# A nanobody against a Sphingomonadaceae DUF3224 protein

The target was a DUF3224 domain-containing protein from Sphingomonadaceae, possibly a single domain of it: MTVAVKGVLGADEALSGSLTQYSDGGTIELFGGARTHCVGSFTYKRGAKDALFGRGMLVCDDRRSGPFSFALKGMKHGSGTGTLSGQPYSFTF

The starting binder was a nanobody: QVQLQESGGGLVQPGGSLRLSCAASGFTVSHFLMSWVRQAPGEGREWVSSIIGIGARTYYADSVKGRFTIARDNVKNTLYLLMDSLKSDDTAVYYCARFFGRDPTTAFSWGQGTQVTVSS

Here is the predicted structure of the unmutated complex.
């Protein structure tokens, strides 16, 4: 299952992309400015009251990388945050 | 249960070749960022290579670029490192890891490792 992703890197670099879910985890792909193209993968973790979270790593073509996490709201929606070499970003889907 | 099992190491002459394997169970290799990391005697762990995504995007450390190739076989659920033009500096224990961008301390799962020794 693949859904569209929107977000922001730093103050004002718009991000767009997709998040693909499998039963054991999934992938995320993000595009920003001309030099920002990143992919990552994640696993699921269950929290309280069967809340479902994702946790993973993102790696970019320019070798920036960092961890991210997200919370699911139902099967198709959620929001998350991460860092790329110390620079914060957020996204929704 | 997630398990990673490396194999294919051994003793090889300088200039020789080896293929390392990492059999994975408990998850599908192509769904995740997968990496090779090595640790030489007396050194910290060094990232070697990564592969991610259905399109199989690959990344290499400068020290191995052009000599090593990361690959995977989705039918066998196995990660590979094809090593050519081996040098004595490549002597290390090689590990496969899940979720291992460029920082060896952030991997979620590790294998047992396989020893590669390049004779001088």
């Amino acid at each position: 299952m693949t859904v569209a992703v929107k977000g922001v890197l730093g103050a004002d670099e718009a991000l767009s992309g997709s998040l693909t879910q499998y039963s054991d985890g999934g992938t995320i792909e993000l595009f920003g400015g001309a030099r920002t193209h990143c992919v990552g993968s994640f696993t699921y973790k269950r929290g309280a009251k069967d809340a479902l979270f994702g946790r993973g790593m993102l790696v970019c073509d320019d070798r920036r990388s960092g961890p991210f996490s997200f919370a699911l709201k139902g099967m198709k929606h959620g929001s998350g945050t991460g860092t790329l070499s110390g620079q914060p970003y957020s996204f929704t889907f | 249960q997630v398990q990673l099992q490396e194999s294919g190491g051994g003793l090889v002459q300088p200039g020789g070749s080896l293929r390392l394997s990492c059999a994975a169970s408990g998850f599908t290799v192509s769904h995740f960022l997968m990496s090779w990391v090595r640790q030489a005697p007396g050194e910290g762990r060094e990232w070697v290579s990564s592969i991610i995504g259905i399109g199989a995007r690959t990344y290499y450390a400068d020290s191995v670029k052009g000599r090593f190739t990361i690959a995977r076989d989705n039918v066998k659920n196995t990660l590979y490192l094809l090593m050519d033009s081996l040098k004595s500096d490549d002597t290390a224990v090689y590990y496969c890891a899940r979720f291992f961008g460029r920082d060896p301390t952030t991997a979620f799962s590790w294998g047992q490792g396989t020893q590669v020794t390049v004779s001088s």

Residues are numbered sequentially along each chain, and every mutation is in the binder. The site lay mostly on target strands, where V39, F42, M57 and V59 offered nonpolar surface among polar residues such as S41 and R63. Target loops added Y22, D24 and D61. All structures and outcomes were computed, and none was confirmed by experiment.

## Around target M57 and V59

Under the first step, F27Y/Y59F/F108Y, predicted affinity went up. In CDR2, F59 kept the tyrosine's contact with target V59 and added V39, plausibly because a ring without a hydroxyl suited these valines. Position 27 still only grazed target D24, and position 108 lost a marginal contact with target T43. No single mutation could be credited, and all were carried forward.

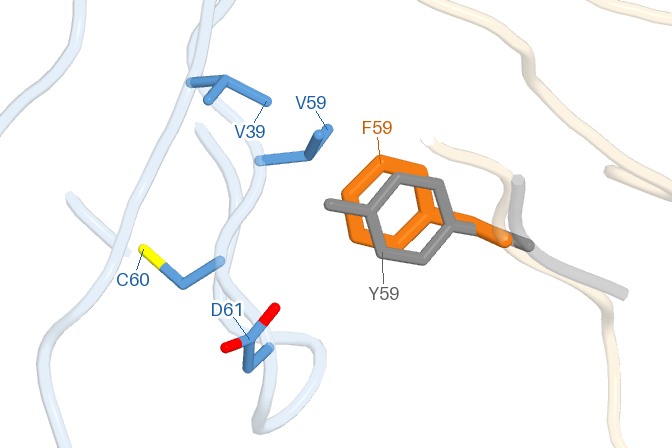
Y59F beside target V39 and V59, with the old side chain gray, the new one orange and target residues blue. Throughout, dashed lines are the polar contacts of just the one model drawn; the text goes by what most predictions agree on, which may be fewer bonds.

Modelled affinity following R102F/T106L turned out higher. In CDR3, R102 had lacked a stable partner, whereas F102 lay against target V59, R63 and S65, with a backbone hydrogen bond to S65. L106 reached target M57, where threonine had only brushed G56 and P67. The pair probably helped by covering nonpolar surface and removing a positive charge near target R63. This became the best design so far.

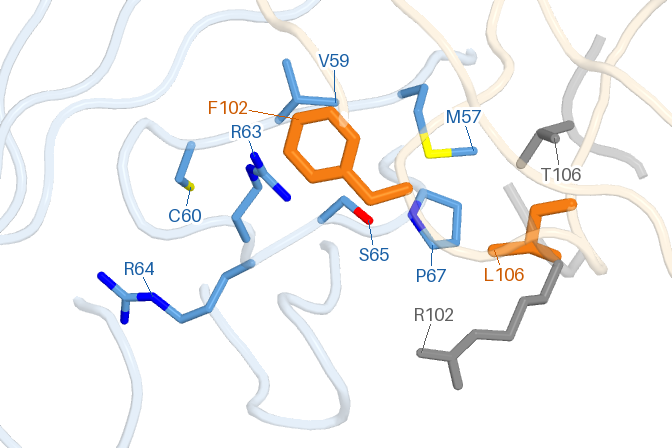
R102F/T106L near target M57, V59, R63 and S65, with the old binder laid onto the new pose.

## Target S41 and the flanking loops

H31R/F99D greatly weakened predicted binding. In CDR1, R31 replaced histidine's hydrogen bond to target D24 with a salt bridge. In CDR3, F99 had covered target S41, F42, T43 and M57, but aspartate offered only a hydrogen bond to S41. The new polar contacts apparently could not repay the lost packing.

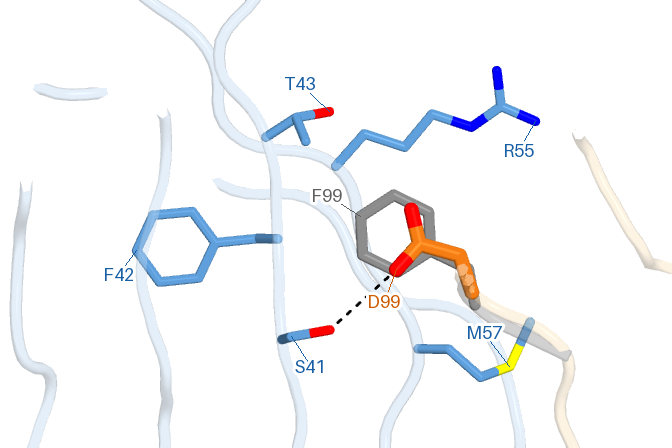
F99D among target S41, F42, T43 and M57.

Under L33N/R57G, computed affinity fell sharply. Binder L33 had rested on target M57 and V59, its backbone bonded to S41. Binder R57 had engaged target H37 and V39 and formed a salt bridge with D61. The variant could not be placed reliably, so blaming the loss of these contacts remained an inference.

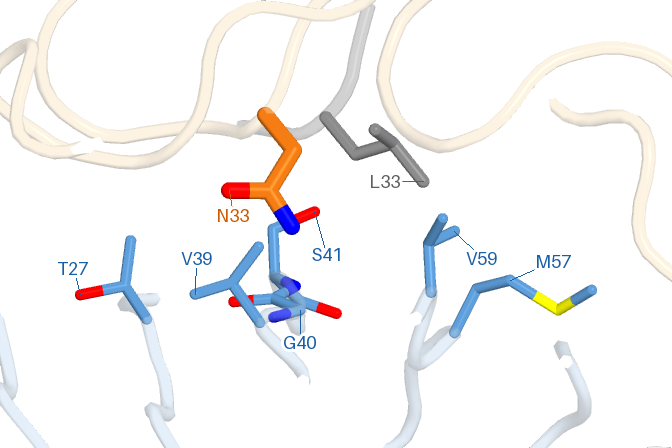
L33N near target S41, M57 and V59.

Predicted affinity following F32Y/L106E turned out far lower. Y32 gained a hydrogen bond to the backbone of target D24 but gave up phenylalanine's packing on D24 and G25, and binder T28 lost its backbone bond to that aspartate. E106 left target M57, a poor partner for a carboxylate.

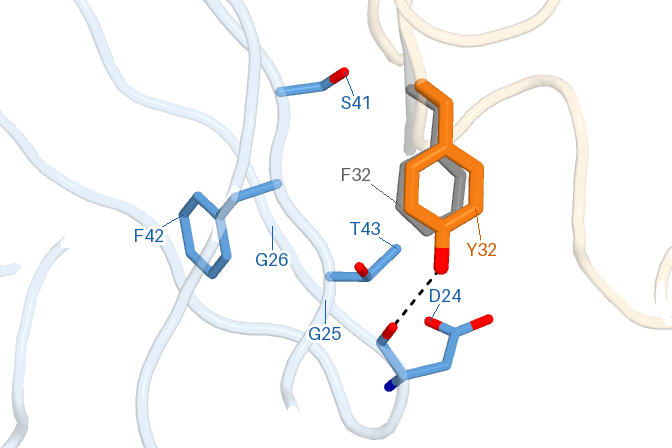
F32Y beside target D24, G25, S41 and T43.

R57Y/Y108L greatly weakened modelled binding. Y57 stayed against target H37 and V39 and hydrogen-bonded to E29, but a neutral ring could not keep the salt bridge to D61. L108 lost the contact with target T43 that tyrosine had made in the best design so far. Either loss could have mattered.

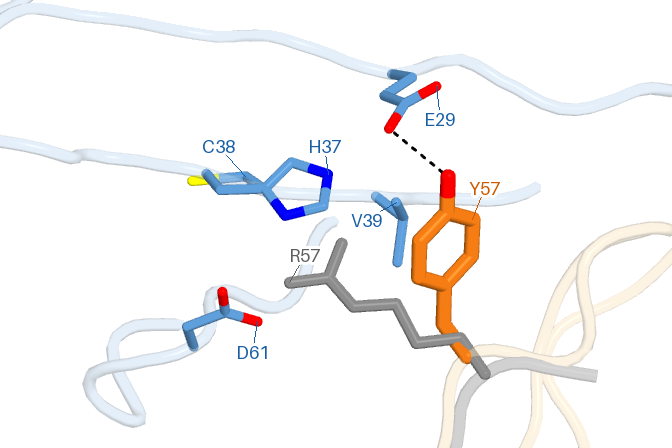
R57Y among target E29, H37, V39 and D61.

## The margins of the interface

Under I54P/F100A/L106T, predicted affinity held roughly steady. P54 in CDR2 settled more closely on target Y22, and A100 brushed target M57, while T106 lost leucine's contact there. Gains and losses may have cancelled, and the best design so far remained the one made by R102F/T106L.

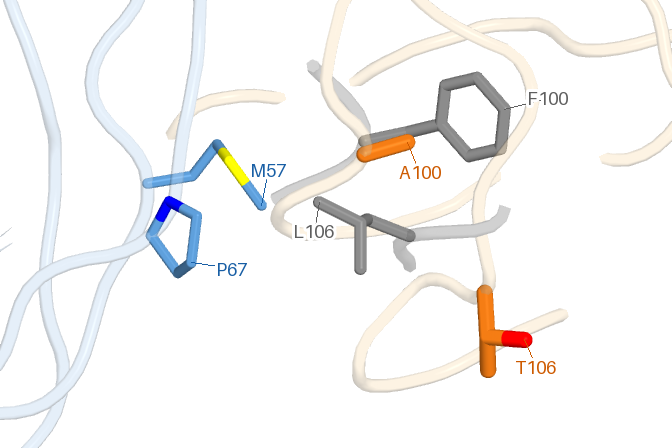
L106T and F100A near target M57 and P67.

Computed affinity following Y27F/F100A turned out higher. Position 27 in CDR1 only grazed target D24 with either ring. A100 lightly touched target M57, where F100 had had no lasting contact, and binder Y108 gained packing on target G56. Removing an idle ring may have let CDR3 settle, though the contacts explained little. Both mutations were carried forward.

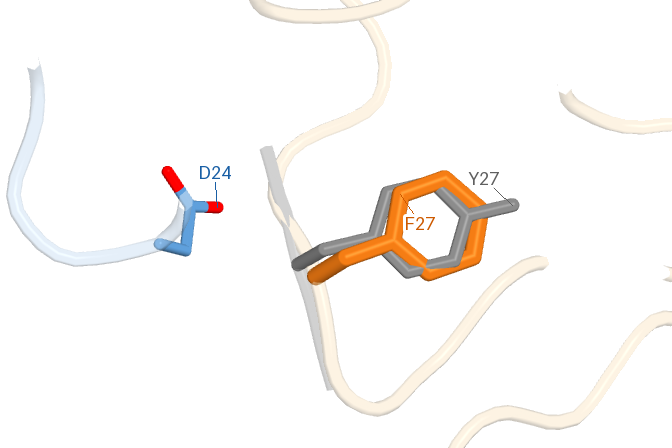
Y27F beside target D24.

## The strand from target V39 to T43

H31R/F99D/A100V weakened predicted binding relative to this new best design. R31 again paired with target D24, and D99 traded broad aromatic packing for a hydrogen bond to target S41. V100, like alanine, only skimmed target M57 and supplied no evident replacement for the ring.

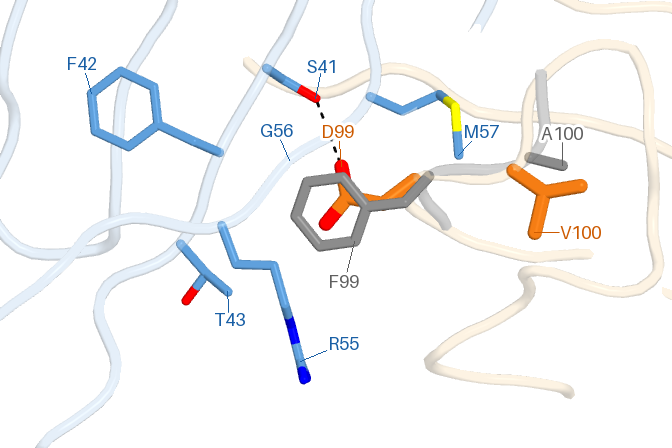
F99D and A100V near target S41, F42, T43 and M57.

Under L33W/I52V, modelled affinity dropped steeply. W33 kept leucine's contacts and added target L58, while the shorter V52 in CDR2 lost target S41. Binder F99 and Y108 both left target G56, and F102 lost its bond to target S65. The bulky indole may have displaced CDR3, although its effect was not isolated.

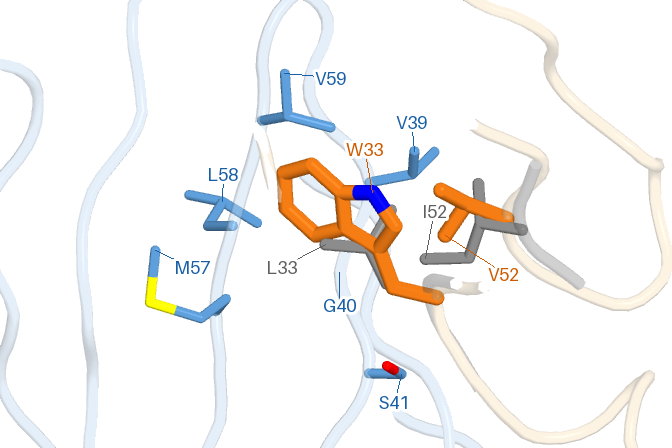
L33W/I52V among target V39, S41, M57 and L58.

Predicted affinity following F99L/G101E turned out lower. L99 made a backbone hydrogen bond to target S41 but lacked phenylalanine's packing. E101 formed a salt bridge with target K45, whereas glycine had skimmed M57, V59 and S65. The pose shifted and binder L33, I52 and R57 each lost some packing, suggesting a poorer overall fit despite new contacts elsewhere.

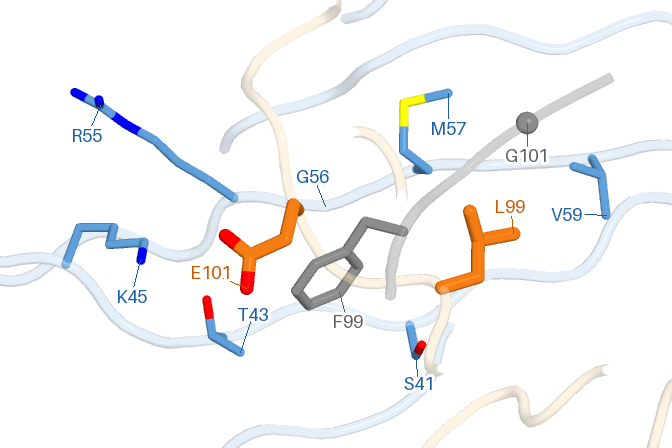
F99L/G101E near target S41, K45 and M57.

H31R/I52F weakened computed binding. R31 kept target Y22 but this time lost D24. F52 reached target T27 instead of S41, and binder F99 came away from target G56 and M57. Isoleucine seemed the right size at position 52, though neither its smaller nor its larger replacement was tested alone.

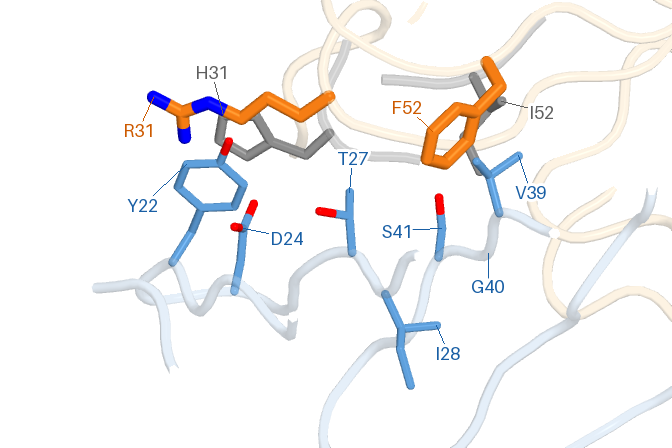
H31R/I52F with target Y22, D24, T27, V39 and S41.

Under H31R/F99D, now made in the design carrying A100, predicted affinity fell sharply. The salt bridge from R31 to target D24 and the hydrogen bond from D99 to target S41 reappeared, while binder T28 lost its backbone bond to target D24. Stripping the central aromatic packing was again a likely cost.

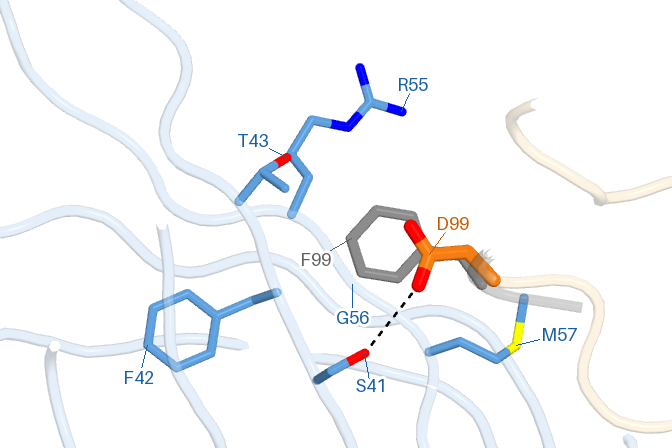
F99D beside target S41, F42, T43, G56 and M57.

## Near target D24 and R63

Modelled affinity following F32W/F102W/Y108G turned out far lower. W32 lay on target F42 and T43 but lost D24, G25 and S41. W102 kept phenylalanine's packing, bonding to the backbone of target R63 and R64 instead of to S65. G108 had no side chain to cover target R55 and G56. The damage could have come from several places.

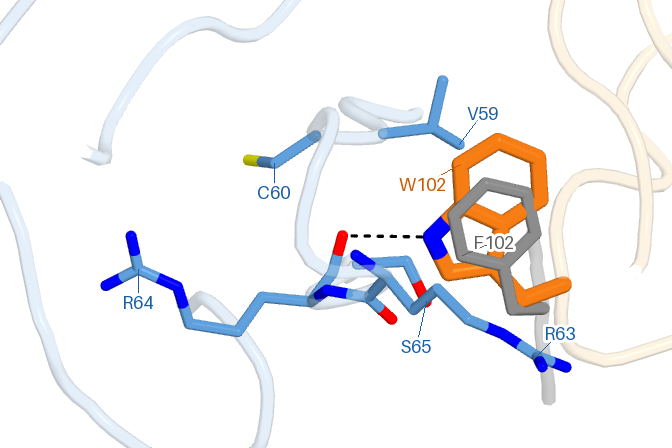
F102W against target V59, R63, R64 and S65.

T28I/F102I greatly weakened predicted binding. In CDR1, I28 lost threonine's backbone hydrogen bond to target D24. I102 held target R63 and S65 but no longer reached V59 or R64, which suggested that a branched side chain covered this patch less well than a flat ring.

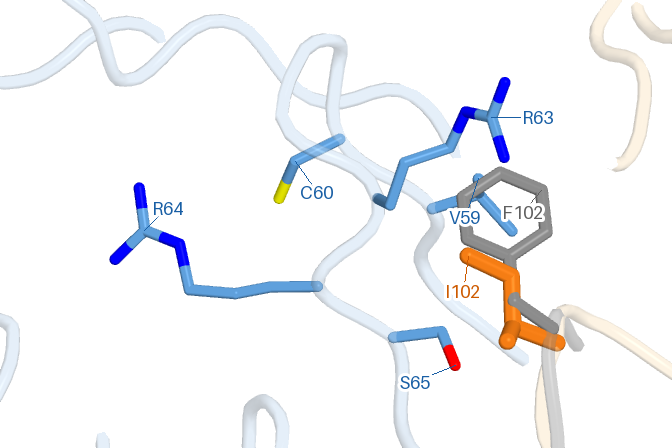
F102I near target V59, R63, R64 and S65.

Under F32Y/I52F, computed affinity went down. Y32 hydrogen-bonded to target D24, but binder T28 and H31 lost their own bonds to it, so the hydroxyl may have disrupted an existing network. F52 again exchanged target S41 for T27.

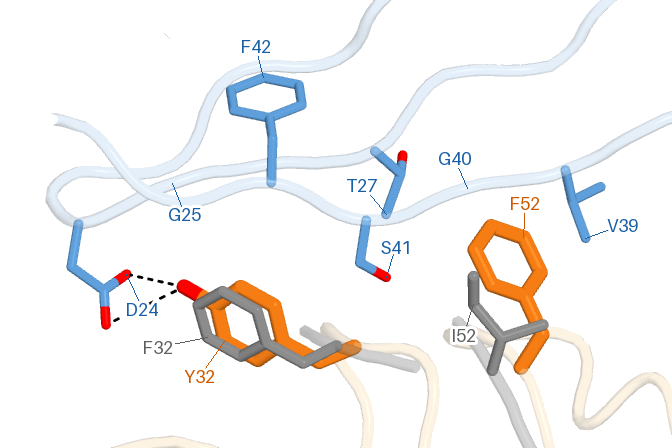
F32Y/I52F among target D24, G25, T27, V39 and S41.

## The whole interface

The best design overall came from the Y27F/F100A step. It differed from the start by Y59F/F100A/R102F/T106L/F108Y and was predicted to bind far more strongly.

Its sequence was: QVQLQESGGGLVQPGGSLRLSCAASGFTVSHFLMSWVRQAPGEGREWVSSIIGIGARTFYADSVKGRFTIARDNVKNTLYLLMDSLKSDDTAVYYCARFAGFDPTLAYSWGQGTQVTVSS

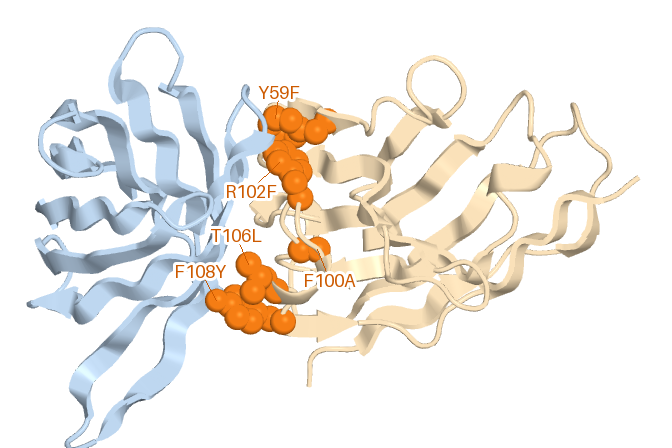
The whole final complex, with the target pale blue, the binder pale orange and side chains that differ from the start as orange spheres.

The predictions favored a close-fitting nonpolar centre. Binder F32 and F99 lay over target S41 and T43, and binder F102 over target V59 and R63 to S65. Leucines at binder positions 33 and 106 met target M57, while binder I52 and F59 covered target V39. Around this centre, they favored binder T28 and H31 bonding to target D24, arginine at 57 pairing with target D61, tyrosine at 108 against target G56, and a small residue at 100.

Because mutations came in groups, each preference was an inference. Taken together, the predictions argued against acidic side chains at binder positions 99, 101 and 106, extra bulk at 32, 33 and 52, and giving up broad packing for a new hydrogen bond or salt bridge.